# Shaping a minibinder against a DUF2783 protein

The target was a DUF2783 domain-containing protein from Rhizobiaceae, possibly just one domain of it, and the binder was a 75-residue minibinder. Every structure and binding outcome here came from computation rather than experiment.

Target sequence: MKTIDNSTHTIAKPPLSPPDISLVERAFLRSLDMLHLSTRDPEAVRLAALAIHLFQTGLHDEDFLRRALLEAGEQRDDR

Starting binder: PNIFSPRVIFLIALVEAVIAAVRNSGNYEYYKPVIRYYIELLERFKEEVKEEGDEEDEEVIEELIDILKKLLKKL

Backbone model:
């Protein structure tokens, strides 16, 4: 397996462009809605951070990103 | 209920991610243009929120801009 660079440790990737930010935001907002999370819940903050991280590691598909966020949100809650 | 809108929560996370990247990398020269870009982006969002009349969201965005400007000057 060949990786193009080793910057994954430093998060040295280029910043999100305006359309990238919109894409990530849409995926995040949709996942909050599907999880029925309020903005008051600290989980919402964690999922926002996760969304940005996943995009920067290569998850550029809006639907795929949303699914990953939904899965991460469901895994936290074992009620 | 709500402290901030979902957009503001997302913007907080965006700013925290770049601060963490600067801290973890130690490569300040690489991140200077990134921080300038994010400041400009936040200024645009602040104007949108101001036009919508949401003073609480506007205040938070302004604090994020201030944090990034201080970080940029330190670099």
């Amino acid at each position: 397996m060949k990786t193009i660079d080793n910057s994954t440790h430093t998060i040295a990737k280029p910043p999100l462009s305006p359309p990238d930010i919109s894409l990530v935001e849409r995926a995040f907002l949709r996942s909050l809605d599907m999880l029925h999370l309020s903005t008051r819940d600290p989980e919402a903050v964690r999922l926002a951070a996760l969304a940005i991280h996943l995009f920067q590691t290569g998850l550029h598909d809006e639907d795929f990103l949303r699914r990953a966020l939904l899965e991460a949100g469901e895994q936290r809650d074992d009620r | 209920p709500n402290i901030f809108s979902p957009r503001v929560i997302f913007l907080i996370a965006l700013v925290e991610a770049v601060i963490a990247a600067v801290r973890n990398s130690g490569n300040y020269e690489y991140y200077k243009p990134v921080i300038r870009y994010y400041i400009e982006l936040l200024e645009r969002f602040k104007e949108e929120v101001k036009e919508e009349g949401d003073e609480e969201d506007e205040e938070v965005i302004e604090e994020l801009i201030d944090i990034l400007k201080k970080l940029l000057k330190k670099l």

The binder initially sat on the target through two helices. On helix 1, Phe10 lay among target Ile21, Val24, Glu25, Phe28 and Ile52, flanked by binder Pro6, Ile9, Ala13 and Leu14. Binder Arg7 formed a salt bridge with target Glu25, while binder Asn2 and the backbone of Phe4 hydrogen-bonded to target Thr39. Helix 2 covered target Pro15, Pro18 and Ile21, and its Tyr38 hydrogen-bonded to the backbone of target Leu16.

In each round, a script made replacements in the best binder so far, called the working design. All replacements refer to the binder.

## 1. Position 6

The first replacement, p.Pro6Ala, changed a helix 1 residue that rested against target Leu29 and Thr39. Modeling suggested that the binder gained affinity, and the variant became the working design.

Ala6 only grazed target Phe28, Leu29, Leu32 and Thr39. Alanine favors helices and supplies the backbone NH that proline lacks, so the benefit may have come from backbone geometry.

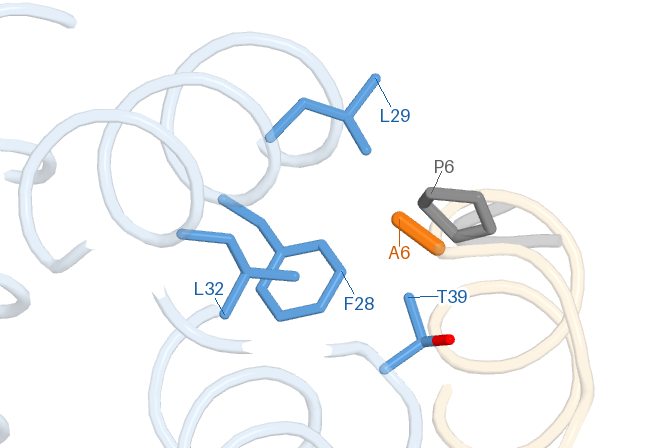
The p.Pro6Ala site beside target Phe28, Leu29, Leu32 and Thr39, with the old side chain gray, the new one orange and target residues blue. Throughout, dashed lines are the polar contacts of just the one model drawn; some don't hold up in repeat predictions, and the text doesn't count them.

## 2. Position 9

Ile9, on helix 1, contacted target Thr39 and Val45. With p.Ile9Val, the binder was expected to grip about as tightly as the working design, which stayed unchanged.

The shorter valine reached only Val45, and binder Phe4 lost its hydrogen bond to Thr39. Those Thr39 contacts apparently mattered little.

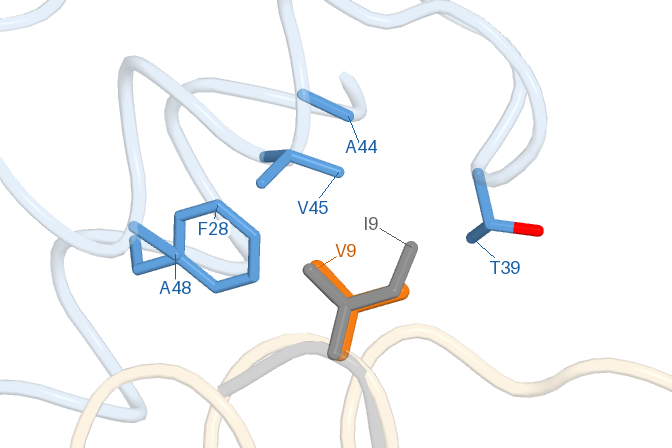
The p.Ile9Val site with target Phe28, Thr39, Ala44, Val45 and Ala48.

## 3. Positions 5, 6 and 7

This round combined p.Ser5Lys, p.Ala6Leu and p.Arg7Glu on helix 1. Ser5 brushed target Thr39, Ala6 kept its light contacts, and Arg7 paired with target Glu25. The variant was predicted to be a weaker binder and was discarded.

No reliable pose emerged. Glutamate would put like charges where a salt bridge had been, and leucine might crowd its neighbors, but these effects could not be separated.

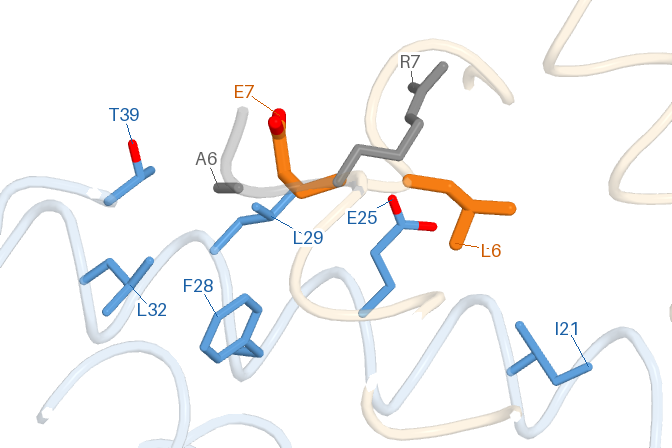
The p.Ala6Leu and p.Arg7Glu replacements laid onto the earlier pose, near target Glu25, Phe28, Leu29 and Thr39.

## 4. Positions 13, 14 and 45

Next came p.Ala13Val, p.Leu14His and p.Phe45Glu. On helix 1, Ala13 met target Ala48 and Leu14 met target Ile21 and Ile52, while Phe45 on helix 2 had no steady partner. Modeling suggested a large loss of affinity, so the working design stood.

The binder's placement became uncertain. A branched valine in a close fit and a polar histidine between isoleucines were both plausible causes.

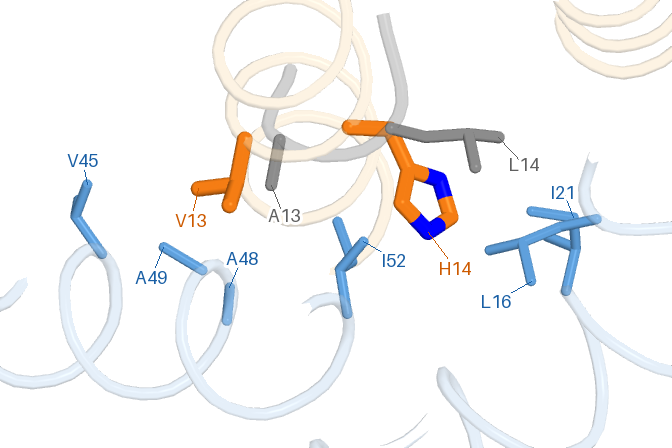
The p.Leu14His and p.Ala13Val sites with target Ile21, Ala48, Ala49 and Ile52.

## 5. Positions 7, 14 and 45

The replacements p.Arg7Tyr, p.Leu14Tyr and p.Phe45Tyr changed the partner of target Glu25, the leucine against target Ile21 and Ile52, and a phenylalanine without a steady contact. The binder was expected to grip far more loosely, and none was kept.

There was no dependable pose. Losing the positive charge, or forcing a ring into the leucine's space, could each have contributed.

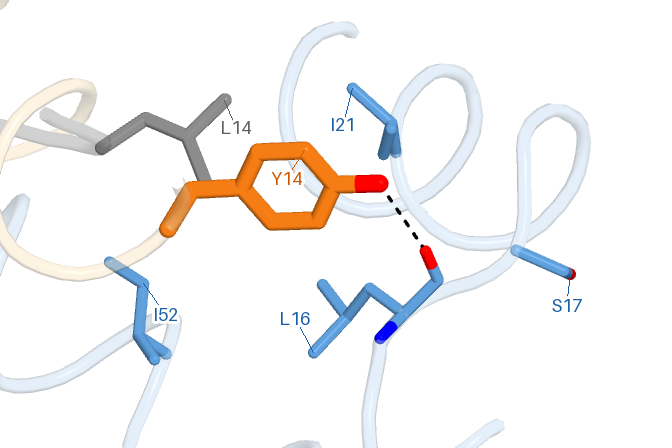
The p.Leu14Tyr site with target Leu16, Ser17, Ile21 and Ile52.

## 6. Positions 3, 17 and 37

Here p.Ile3Met, p.Ala17Arg and p.Tyr37Pro came together. Ile3 and Ala17 on helix 1 skimmed target Arg40 and Ile52, respectively, and Tyr37 on helix 2 covered target Pro18 and Ile21. The variant was a weaker binder in the predictions and was dropped.

Its position could not be established. Proline may have disrupted helix 2, though the long arginine was also a suspect.

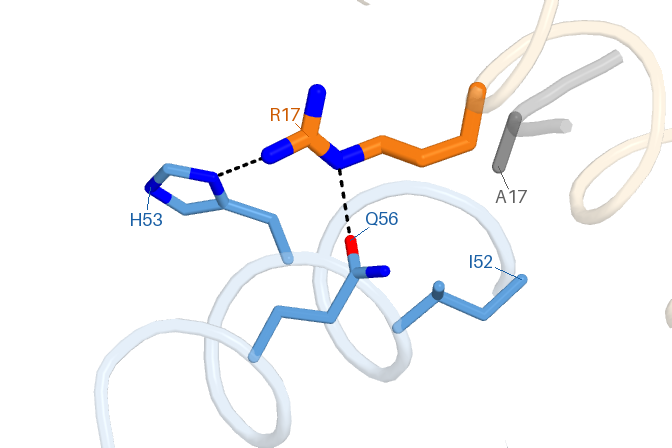
The p.Ala17Arg site with target Ile52, His53 and Gln56.

## 7. Position 13

The single replacement p.Ala13Tyr changed the residue facing target Ala48. Modeling suggested that the binder lost affinity, and Ala13 stayed.

No convincing complex was found. Alanine facing alanine lets helices approach closely, probably leaving no room for a ring.

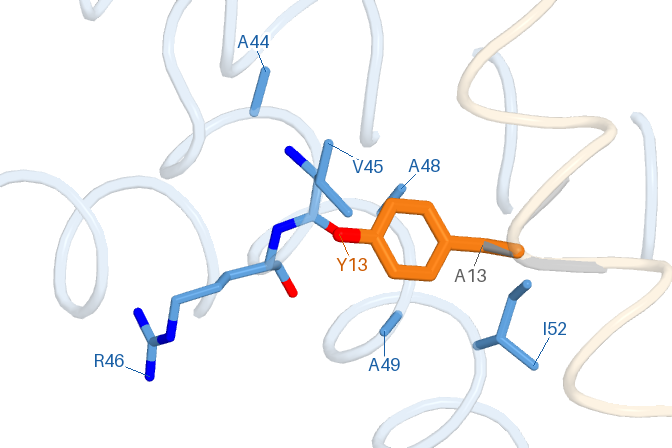
The p.Ala13Tyr replacement laid onto the earlier pose, near target Val45, Ala48, Ala49 and Ile52.

## 8. Position 37

Tyr37 lay against target Pro18 and Ile21. Once p.Tyr37Gln was made, the binder was expected to grip more tightly, and it became the working design.

Gln37 retained only the Pro18 contact. Binder Ser5 settled against target Thr39 and Arg7 against target Glu25 and Leu29, while Phe4 lost its hydrogen bond and Phe10 left target Ile21. The flexible, helix-friendly glutamine may have allowed the whole binder to seat differently.

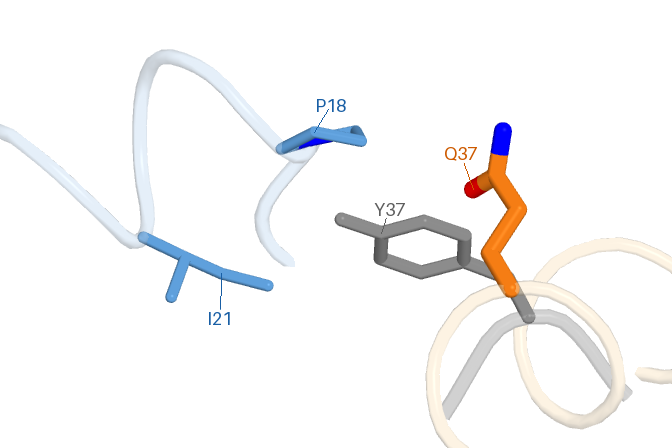
The p.Tyr37Gln site with target Pro18 and Ile21.

## 9. Position 27

The replacement p.Asn27Asp changed a loop residue with no steady target contact. Predicted binding was essentially no different, so Asn27 remained.

Aspartate found no partner either, as might be expected away from the interface.

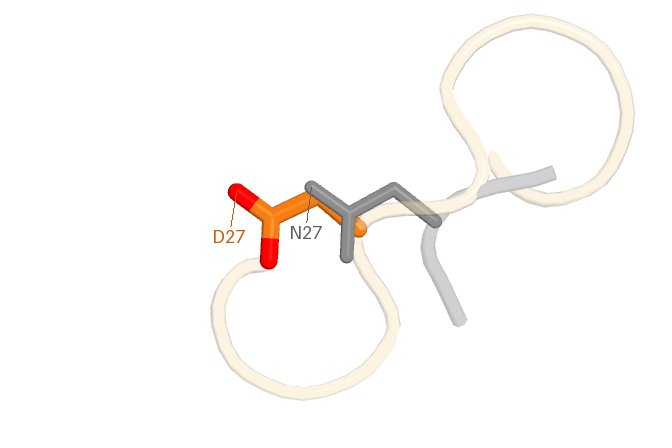
The p.Asn27Asp site, with no target residue close enough to draw.

## 10. Positions 17, 30 and 41

This round joined p.Ala17Asn, p.Tyr30Phe and p.Leu41Val. Ala17 grazed target Ile52, while on helix 2 Tyr30 met target Pro15 and Leu41 met target Ile21. Modeling suggested a gain in affinity, and all three were carried forward.

Asn17 lay against Ile52 and hydrogen-bonded to target Gln56, Phe30 stayed on Pro15, and Val41 touched both Pro18 and Ile21 of the target. Binder Phe4 recovered its hydrogen bond, Phe10 returned to Ile21, and Phe45 reached target Glu25. Meanwhile Ser5 left Thr39, and Arg7 lost its packing and salt bridge with Glu25. Pairing two amides beside a hydrophobic patch was chemically sensible, but no single replacement could take the credit.

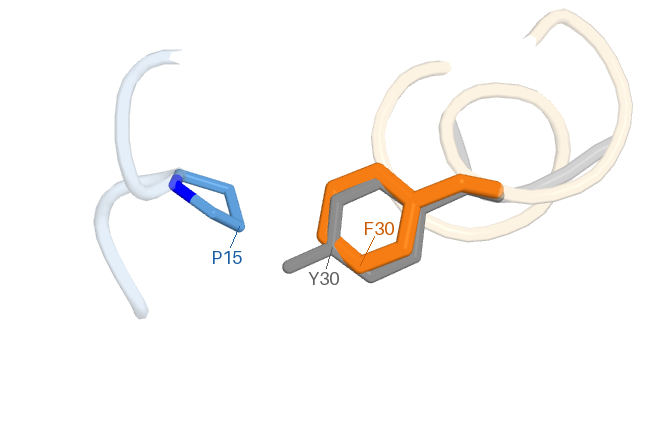
The p.Tyr30Phe site with target Pro15.

## 11. Positions 10 and 13

The pair p.Phe10Trp and p.Ala13Lys changed the ring among target Ile21, Val24, Glu25, Phe28 and Ile52, and the alanine facing target Ala48. The binder was expected to grip far more loosely, and both were rejected.

No trustworthy pose resulted. Both side chains grew, and lysine brought charge to a nonpolar surface, so either might have pushed helix 1 away.

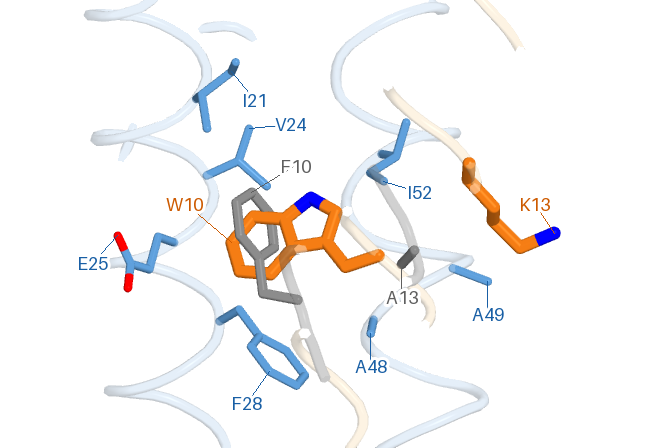
The p.Phe10Trp and p.Ala13Lys sites with target Val24, Phe28, Ala48 and Ile52.

## 12. Position 10

The replacement p.Phe10His altered that same mostly hydrophobic site on its own. The variant was predicted to be a far weaker binder, and Phe10 stayed.

The binder could not be placed with confidence. Histidine is smaller and more polar, so it probably filled the pocket poorly and paid a price for shedding water.

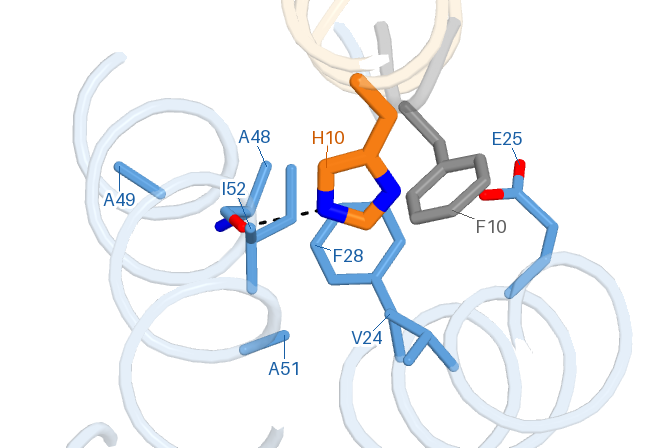
The p.Phe10His site with target Val24, Glu25, Phe28 and Ile52.

## 13. Position 28

Tyr28, on helix 2, had no steady target contact. Modeling suggested that, upon p.Tyr28Lys, the binder gained affinity, and the working design took the lysine.

Lys28 had no lasting partner either, so the contacts did not explain the gain.

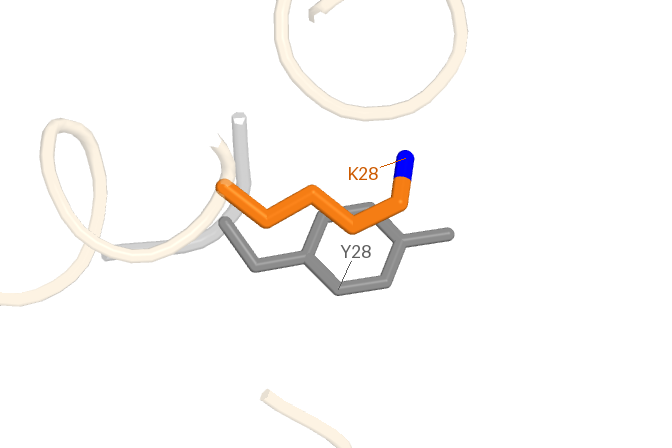
The p.Tyr28Lys site, with no target residue close enough to draw.

## 14. Positions 30, 31 and 34

Helix 2 received p.Phe30Lys, p.Tyr31His and p.Val34Pro. Phe30 and Val34 rested on target Pro15, and Tyr31 brushed target Ala12 and Lys13. The predicted grip was looser, and the variant was set aside.

Pro34 still touched Pro15, but Lys30 and His31 made no steady contact. Lost aromatic cover for the target loop, a helix strained by proline, or both may have been responsible.

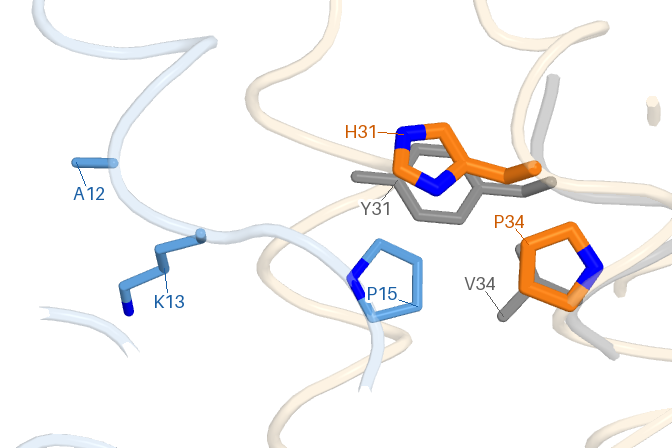
The p.Tyr31His and p.Val34Pro sites with target Ala12, Lys13 and Pro15.

## 15. Position 14

Leu14 spanned target Ile21 and Ile52. The p.Leu14Trp variant was a far weaker binder in the model and was not kept.

Trp14 touched only Ile21, and binder Val41 lost its contact with that residue. Since tryptophan is largely hydrophobic, size and shape were the likely problem, consistent with the histidine and tyrosine variants of rounds 4 and 5.

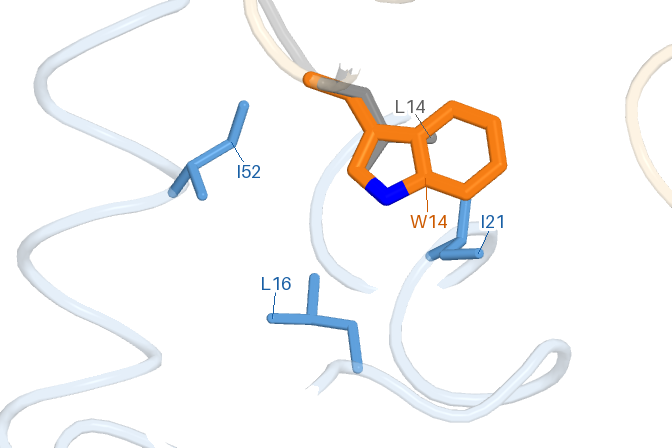
The p.Leu14Trp site with target Leu16, Ile21 and Ile52.

## 16. Position 45

The replacement p.Phe45Asn removed a ring lying against target Glu25. Modeling suggested that the binder roughly retained its affinity, and the working design was unchanged.

Asn45 made no steady contact, so the ring seemed dispensable. This also hinted that the large losses in rounds 4 and 5 arose mainly on helix 1.

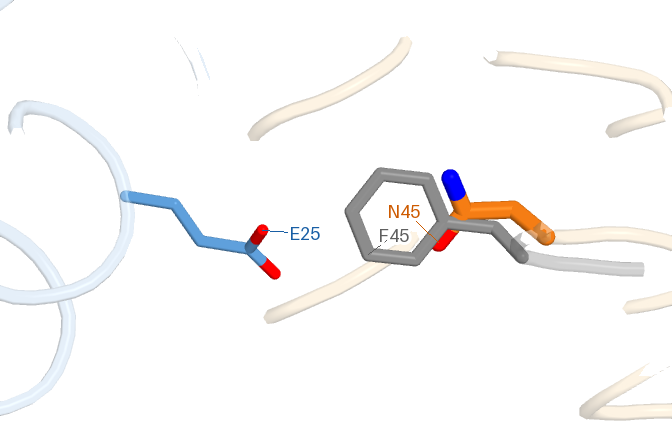
The p.Phe45Asn site with target Glu25.

## 17. Positions 4 and 35

This round paired p.Phe4Ile with p.Ile35Leu. The backbone of Phe4 hydrogen-bonded to target Thr39, while Ile35 on helix 2 had no steady partner. The binder was expected to grip more tightly, and both replacements were adopted.

Neither new residue held a target contact. Binder Arg7 gained packing against target Leu29, Phe10 left target Ile21, and Val41 left target Pro18 and Ile21. These shifts offered no clear explanation, and neither replacement was tested alone.

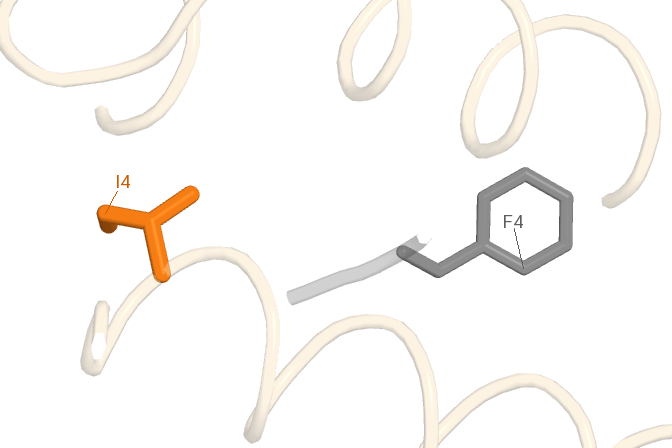
The p.Phe4Ile site, with the old binder laid onto the new pose and no target residue close enough to draw.

## 18. Positions 7, 10 and 38

The replacements were p.Arg7Ile, p.Phe10His and p.Tyr38Arg. Arg7 lay along target Glu25 and Leu29 with its salt bridge back in place, and Phe10 met target Val24, Glu25, Phe28 and Ile52. Tyr38 covered target Leu16 and Ile21 and hydrogen-bonded to the Leu16 backbone. The variant was predicted to be a far weaker binder and was discarded.

No reliable pose was obtained. His10 alone had caused a large predicted loss in round 12, so little could be inferred about the other two.

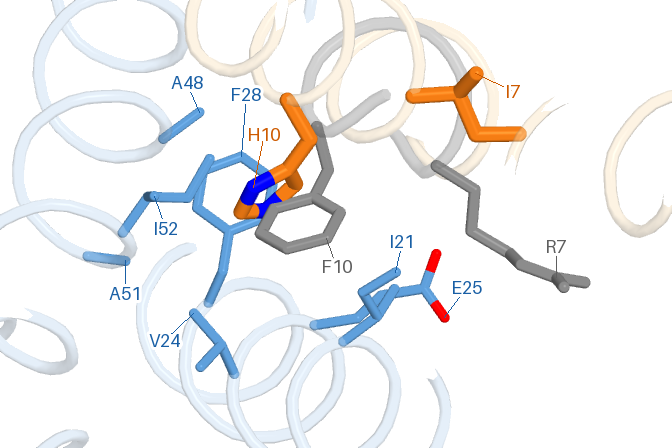
The p.Phe10His and p.Arg7Ile replacements laid onto the earlier pose, near target Val24, Glu25, Phe28 and Ile52.

## The final design

The best design was that of round 17, carrying p.Phe4Ile, p.Pro6Ala, p.Ala17Asn, p.Tyr28Lys, p.Tyr30Phe, p.Ile35Leu, p.Tyr37Gln and p.Leu41Val. It was predicted to bind far better than the start, and its interface was modeled with confidence.

Final binder: PNIISARVIFLIALVENVIAAVRNSGNKEFYKPVLRQYIEVLERFKEEVKEEGDEEDEEVIEELIDILKKLLKKL

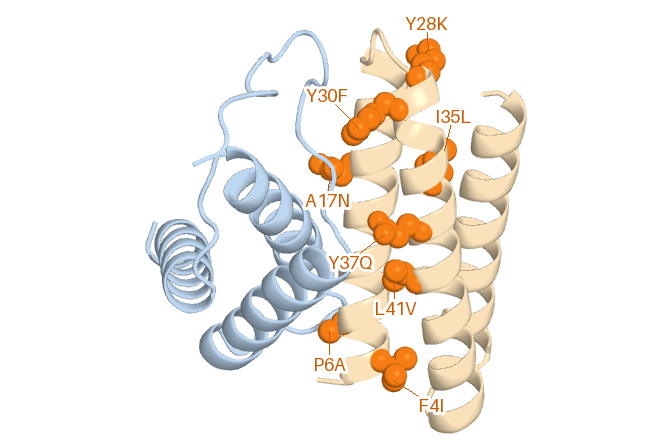
The final complex, with the target pale blue, the binder pale orange and side chains that differ from the start as orange spheres.

## What this target wants from a binder

The predictions favored a closely fitted nonpolar center on helix 1. That meant phenylalanine at binder position 10 against target Val24, Phe28 and Ile52, a small alanine at 13 facing target Ala48, and leucine at 14 between target Ile21 and Ile52. Nearby, alanine was preferred to proline at 6, and either isoleucine or valine served at 9.

Around this center, the favored design paired Arg7 with target Glu25 and Asn17 with target Gln56. Its helix 2 covered target Pro15 with Phe30, Tyr31 and Val34, and offered Tyr38 to the backbone of target Leu16, although none of these residues was tested alone. Glutamine outperformed tyrosine at 37, beside target Pro18.

The predictions argued most clearly against a polar ring at 10 and bulky rings at 13 or 14. Prolines within helix 2 and a negative charge facing target Glu25 also looked unfavorable, but only in combination with other replacements.